Mutating a minibinder against a Copia-like N-terminal domain

A phenylalanine in one of the target's loops offered its ring to hydrophobic side chains from the first two helices of an 88-residue minibinder. The target was a retrotransposon Copia-like N-terminal domain-containing protein from rosids. All structures and binding changes here were computed from predicted complexes, and none was measured.

Target sequence: MSGGEDLPKKPTAPKDTFSSETDSSTSPFYLHHSDSPGIVLVTQPLTGDNYPSWNRAMTMALEAKNKLGFVDGTINEPTSNSTLFTIWSRCNSMVLSWILNALSKDIANSVVFMKTACNVWINLKDRFSQFNAPWIFEI

Starting binder: SMAEDVAILRKYGNLVDQLRDLFEMVEELEDPQEKIDVLTLLIAVAEGEVAEAEAAIANGEPSNYTPEEVEELKELIEEMKAKRAALQ

The predicted pose of the binder on its target:
């Protein structure tokens, strides 16, 4: 009986609709055509007083884009001679642009010359988490 | 280096799956030279993994890949080489 040879129904659903938890690895270096430097990932820009809610929203957005590794230190900059460096650099610039678009103007201006998304992320955490009170140390 | 690139790619999942994802990305790049550069990286990574797996099997050592996965890598290498050739 030859009916059993059509058993595997076909992987008609590529991974784009719903990620199987065991097989859904999308490279963090993948850039989807909808990933534009101009997109706005969070509805409320960082203004200083909203860091916890901003950080949570931005973290969730970066996780959804599979780009959180560019800010949390898990995807380190490759050496400059690496072919992967070019791809990494495009991803870093994309994430950096998304972060800058999510900041109020004054905060964005204060970090605009920083070269890596990770360094900006650390800078914002250091400045706007509740443990930074520089007036205490300057007195 | 290629070893550093492989280590970075492996951190985020199965290397064969990573290679397939990045091969699909090539269709979405705009610059033909970027397509060629990505394909060249992916081919070099995949060829290195096949060589390591075949050497391990020849030495009677455990391989990171099943024989089926090695054949998948070889097929993927040929697909990537054909795509790169069409761009050149």
């Amino acid at each position: 009986m030859s009916g059993g040879e059509d058993l595997p129904k076909k992987p008609t659903a590529p991974k784009d609709t719903f990620s199987s938890e065991t097989d859904s690895s999308t490279s963090p270096f993948y850039l989807h055509h909808s990933d534009s430097p101009g997109i706005v990932l969070v509805t409320q820009p960082l203004t200083g007083d909203n860091y916890p809610s901003w950080n949570r929203a931005m973290t969730m957005a970066l996780e959804a884009k599979n780009k959180l590794g560019f800010v949390d230190g898990t995807i380190n900059e490759p050496t400059s001679n690496s072919t992967l460096f070019t791809i990494w650099s495009r991803c870093n610039s994309m994430v950096l642009s998304w972060i800058l678009n999510a900041l109020s103007k004054d905060i964005a201006n204060s970090v605009v010359f920083m070269k890596t998304a990770c360094n900006v992320w650390i800078n914002l955490k250091d400045r706007f988490s509740q443990f930074n009170a520089p007036w205490i140390f300057e007195i | 280096s290629m070893a550093e690139d492989v280590a970075i790619l492996r951190k985020y999942g199965n290397l064969v799956d990573q290679l397939r994802d990045l091969f699909e990305m090539v269709e979405e790049l705009e610059d033909p030279q970027e397509k060629i550069d990505v394909l060249t990286l992916l081919i070099a990574v995949a060829e290195g993994e096949v060589a390591e797996a075949e050497a391990a099997i020849a030495n009677g050592e455990p391989s990171n890949y099943t024989p089926e996965e090695v054949e998948e890598l070889k097929e993927l290498i040929e697909e990537m080489k054909a795509k790169r050739a069409a761009l050149q």

That ring, target Phe29, met the binder's Ile8, Leu9 and Leu22. The binder's third helix lay against target Thr83, Leu84, Ile87 and Arg90. Each candidate was made from the best design so far, the incumbent, and compared with it.

1. E4Q left predicted affinity essentially unchanged. The glutamate, in the binder's first helix, only grazed target Thr79, and glutamine did the same in a shifted pose. The charge seemed to matter little, and the starting design stayed the incumbent.

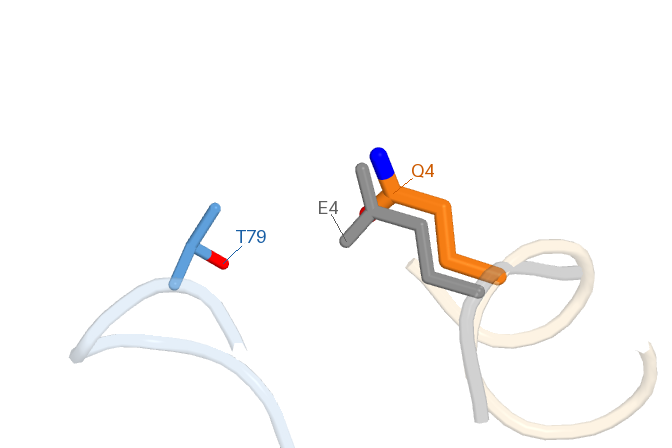
E4Q beside target Thr79, with the old side chain gray, the new one orange and target residues blue. The close-ups each come from a single predicted structure, whose polar contacts are dashed; the discussion ignores those that don't recur across predictions.

2. With L9V, predicted affinity fell. Leucine had rested against target Phe29, and with valine the binder could not be placed reliably. A shorter side chain, branched near the backbone, may have reached the ring poorly and suited the first helix less well.

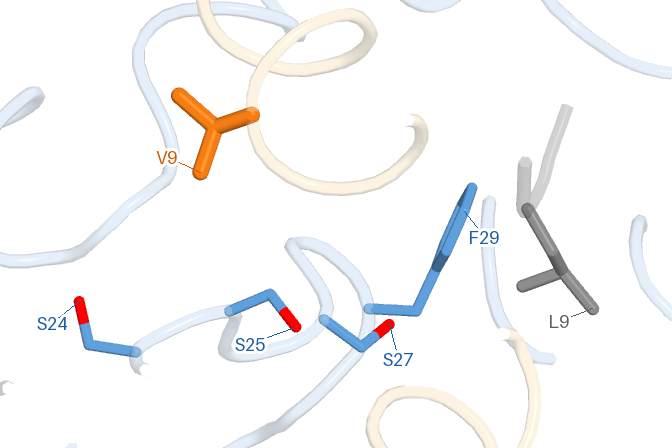
L9V overlaid on the earlier pose, near target Ser27 and Phe29.

3. M25P was expected to hurt. In the second helix, methionine had lain against target Tyr30 and Leu31, whereas the candidate had no dependable pose. Proline lacks the backbone hydrogen that a helix needs, so it may have disturbed the fold as well as the packing.

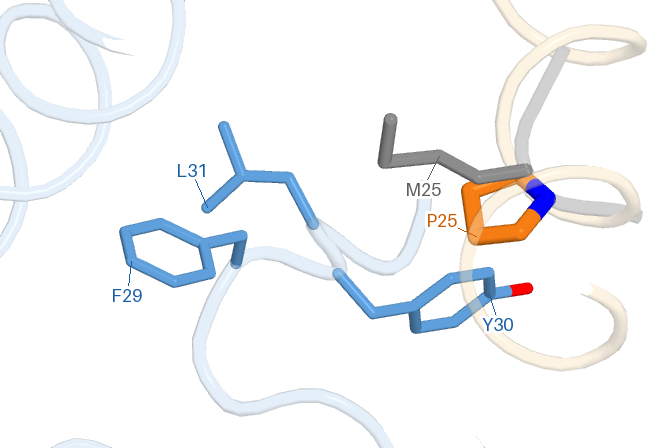
M25P overlaid on the earlier pose, near target Phe29, Tyr30 and Leu31.

4. Y12H lowered predicted affinity. This first-helix tyrosine had covered target Pro28 and Ile75, and histidine left the binder's placement uncertain. Those nonpolar neighbors probably preferred the larger, less polar ring.

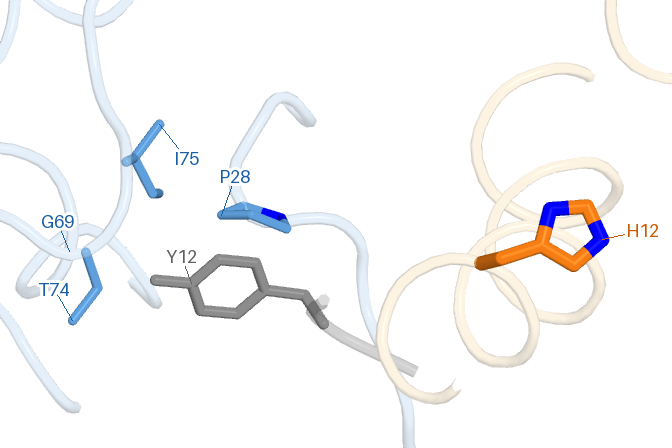
Y12H overlaid on the earlier pose, near target Pro28, Thr74 and Ile75.

5. Predicted affinity fell with D5S. Early in the first helix, aspartate had hydrogen-bonded to target Ser82 and the backbone of Leu84, while also leaning on that leucine. Serine gave no trustworthy pose, perhaps because it was too short to keep those bonds.

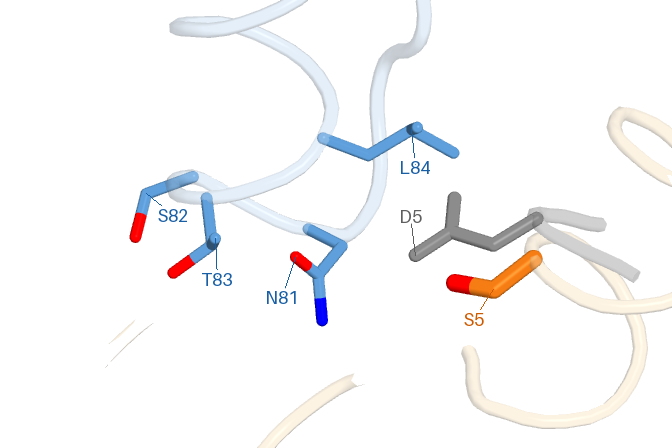
D5S with target Asn81, Ser82, Thr83 and Leu84.

6. E28H raised predicted affinity. The second-helix glutamate had only skimmed the target loop from Tyr30 to His33, but histidine settled against target His32 and His33. The pose shifted, and binder Ile8 lost contact with target Pro78. A ring plausibly gave the target's histidines a better packing surface. This candidate became the incumbent.

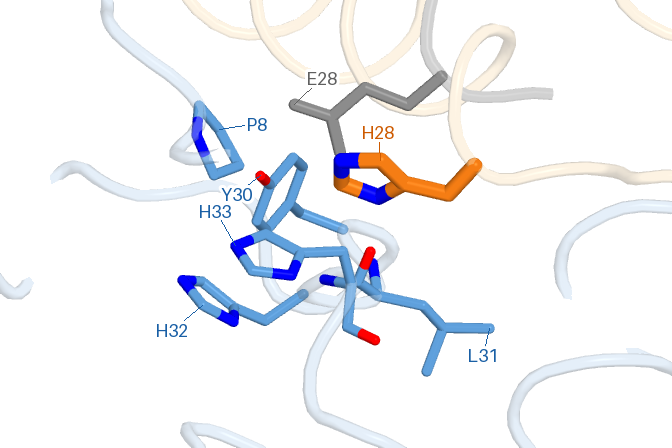
E28H with target Tyr30, Leu31, His32 and His33.

7. L9M sent predicted affinity sharply down. In the incumbent, leucine touched both Phe29 and Leu84 of the target, while methionine yielded no reliable arrangement. Taken with valine, this suggested that hydrophobicity alone was insufficient and that leucine's shape mattered.

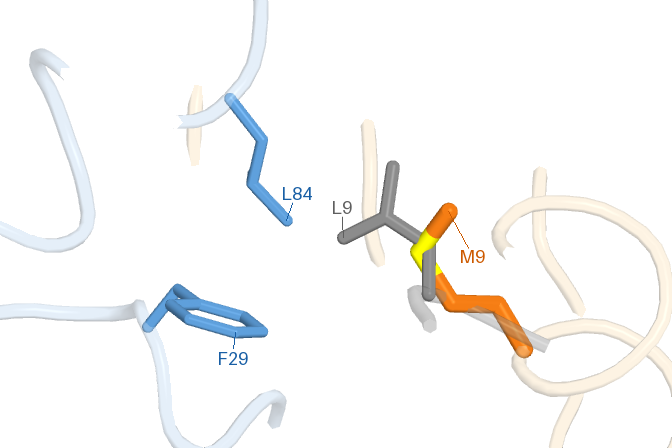
L9M overlaid on the earlier pose, near target Phe29 and Leu84.

8. Y12Q was expected to hurt badly. By now the tyrosine hydrogen-bonded to the backbone of target Thr74, besides covering Pro28 and Ile75. With glutamine the pose was uncertain. An amide can form hydrogen bonds, but it probably could not replace the broad aromatic face.

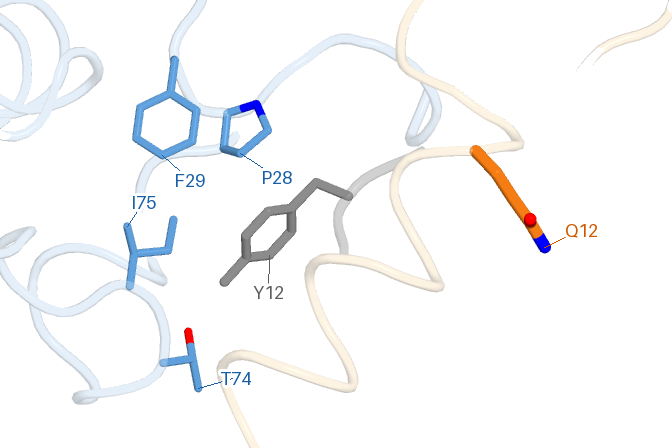
Y12Q overlaid on the earlier pose, near target Pro28, Thr74 and Ile75.

9. For L9E, predicted affinity fell steeply. No convincing complex emerged once a carboxylate replaced the leucine beside target Phe29 and Leu84. Burying a charge against such nonpolar groups would likely be costly, on top of losing leucine's fit.

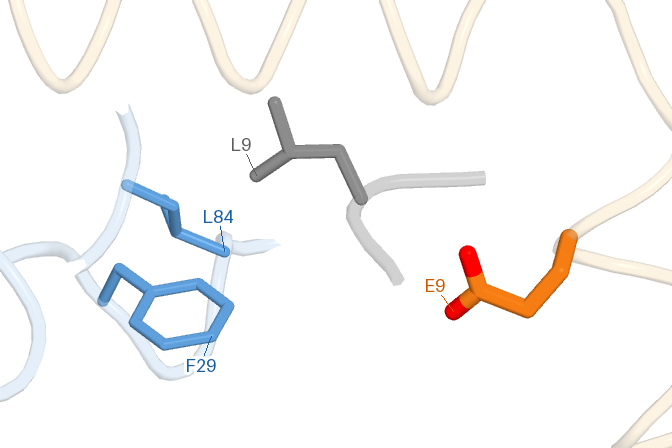
L9E overlaid on the earlier pose, near target Phe29 and Leu84.

10. With L29Y, predicted affinity rose sharply. In the loop after the binder's second helix, leucine had scarcely reached target Arg90. Tyrosine both lay against that arginine and hydrogen-bonded to it, and binder Val38 gained contact with target Thr83. A flat ring with a polar tip seemed well matched to arginine. The new incumbent carried E28H/L29Y.

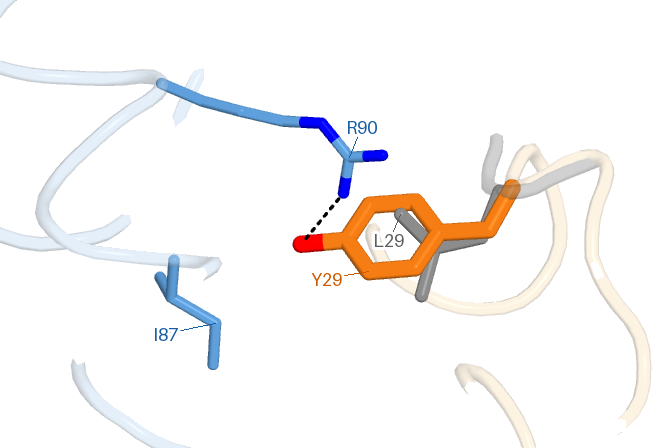
L29Y in the new pose, with target Ile87 and Arg90.

11. Y29R brought a large fall in predicted affinity. It removed the binder tyrosine that had just engaged target Arg90, and the pose became doubtful. Losing the ring and bringing like charges together could both have contributed.

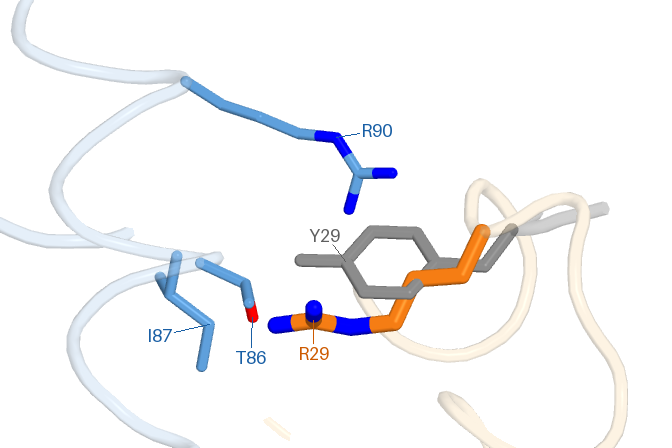
Y29R overlaid on the earlier pose, near target Thr86, Ile87 and Arg90.

12. E24A was expected to hurt considerably. The second-helix glutamate had hydrogen-bonded to target Tyr30, and alanine made no lasting contact. Binder Leu22 and Leu41 also came away from target Ser27 and Leu84, respectively, although binder Glu34 picked up target Thr86. The bond to Tyr30 may have helped seat the wider interface.

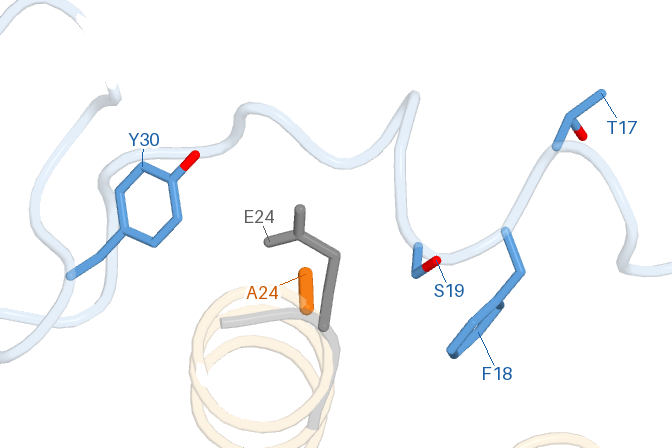
E24A with target Thr17, Phe18, Ser19 and Tyr30.

13. D5K cut predicted affinity severely. The incumbent's aspartate hydrogen-bonded to target Ser82 and the backbone of Thr83 and Leu84, where a target helix begins. Such sites generally welcome a negative hydrogen-bond acceptor. Lysine, long and positive, presumably could not fill that role, and it gave no credible pose.

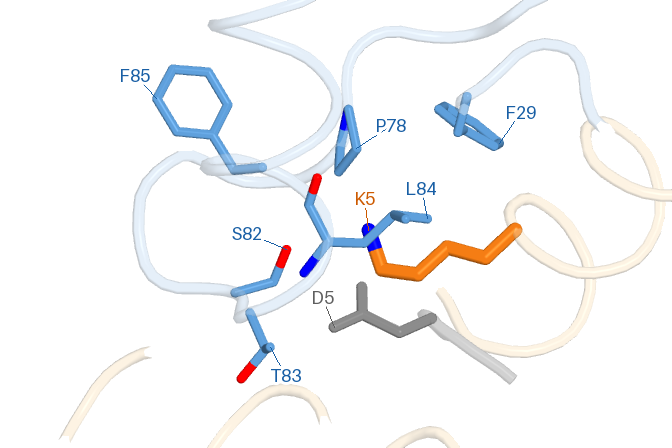
D5K overlaid on the earlier pose, near target Ser82, Thr83 and Leu84.

14. Predicted affinity fell a long way with Y65F. Neither residue in this binder loop held a steady contact with the target, so direct contacts did not explain it. Yet the pose moved, separating binder Tyr12 from target Phe29 and binder Val38 from target Thr83, and breaking the bond between binder Glu24 and target Tyr30. The hydroxyl may have supported the binder's own structure.

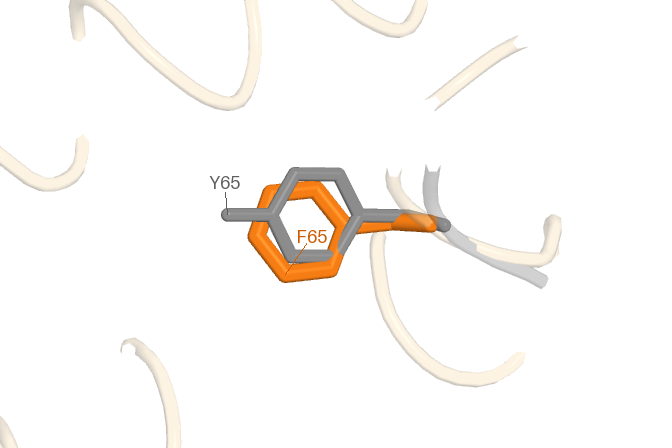
Y65F in the new pose, with no target residue close enough to draw.

15. E4Y was expected to hurt. Glutamate had brushed target Thr79, and tyrosine found no stable partner, though binder Glu34 gained contact with target Thr86. These small differences left the decline unexplained.

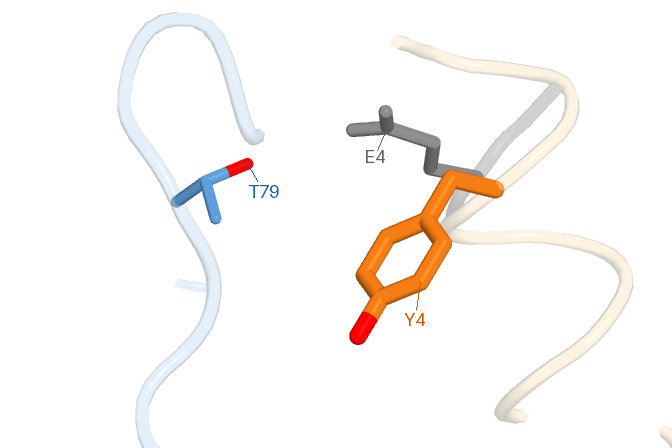
E4Y with target Thr79.

16. D37T reduced predicted affinity. The third-helix aspartate had lightly touched target Thr83, while threonine kept no regular contact. The binder shifted and its Val38 parted from Thr83, so the cost may have been indirect.

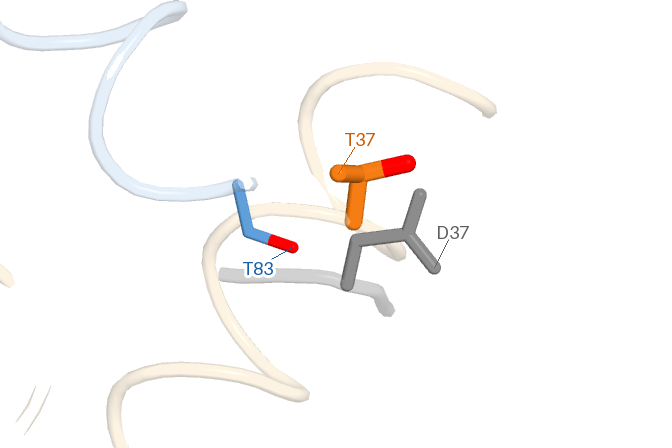
D37T with target Thr83.

17. I8Y was expected to help. Tyrosine kept isoleucine's contacts with target Phe29, Pro78 and Leu84, and added a hydrogen bond to the backbone of target Asn76. As the pose shifted, binder Glu4 met target Ser80, and binder Asp5 traded its bonds to target Ser82, Thr83 and Leu84 for bonds to Ser80 and Asn81. The gain could have come from the tyrosine's bond, the rearrangement or both. The mutation joined the incumbent.

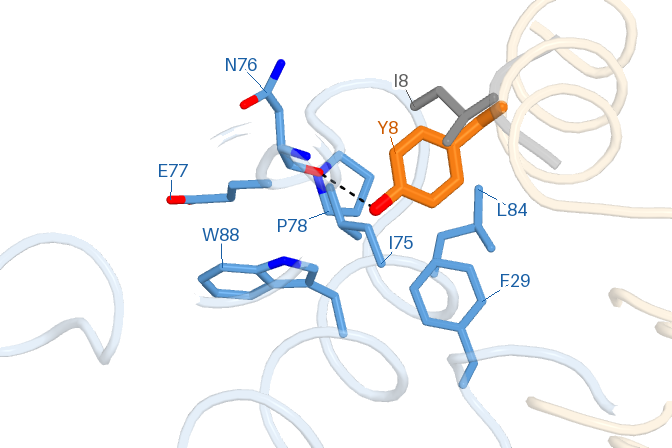
I8Y with target Phe29, Asn76, Pro78 and Leu84.

18. After Y8A, predicted affinity fell heavily. Alanine lost the tyrosine's packing and hydrogen bond, keeping only a glancing contact with target Leu84. The pose moved, binder Glu4 left target Ser80, and binder Asp5 returned from target Ser80 and Asn81 to Ser82. A methyl group was apparently too small for this space, and Tyr8 stayed.

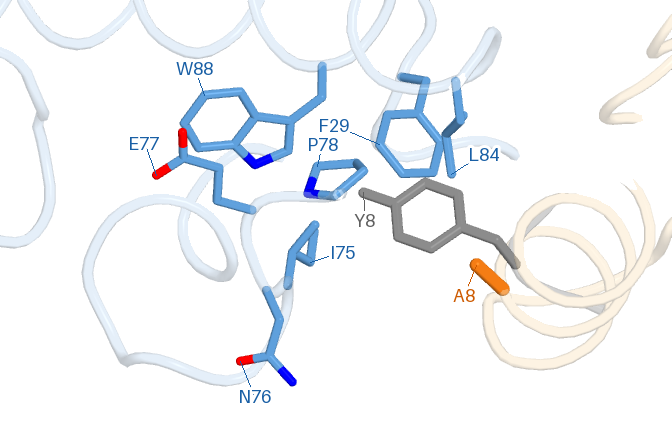
Y8A with target Phe29, Asn76, Pro78 and Leu84.

The best design was candidate 17, carrying E28H/L29Y/I8Y. Its predicted affinity was far above that of the start, and its interface was modelled with confidence.

Final binder: SMAEDVAYLRKYGNLVDQLRDLFEMVEHYEDPQEKIDVLTLLIAVAEGEVAEAEAAIANGEPSNYTPEEVEELKELIEEMKAKRAALQ

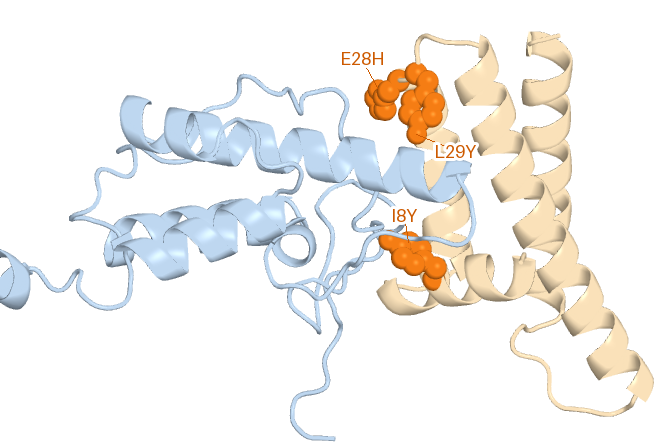
The final complex, with the target pale blue, the binder pale orange and the E28H/L29Y/I8Y side chains as orange spheres.

What did this target want from a binder? The predictions favored a closely fitted hydrophobic center around target Phe29 and Leu84, with leucine at binder position 9 and tyrosines at 8 and 12 that combined packing with hydrogen bonds to the target's backbone. Binder Met25 covered target Tyr30 and Leu31. The binder's Leu22, Val38 and Leu41 added packing, and its Glu34 formed a salt bridge with target Arg90, though these were never varied.

Around that center, the predictions favored rings where contact had been faint: binder His28 against target His33, and binder Tyr29 against target Arg90, where the packing persisted in the final model without the hydrogen bond. They also favored acidic hydrogen-bond partners, with binder Asp5 at target Ser80 and Asn81, and binder Glu24 at target Tyr30. They disfavored smaller side chains at binder positions 5, 8, 9, 12 and 24, methionine or glutamate at 9, positive charge at 5 or 29, and proline at 25. Even binder Asp37 and Tyr65, with little or no target contact, were predicted to be better kept than exchanged for threonine and phenylalanine.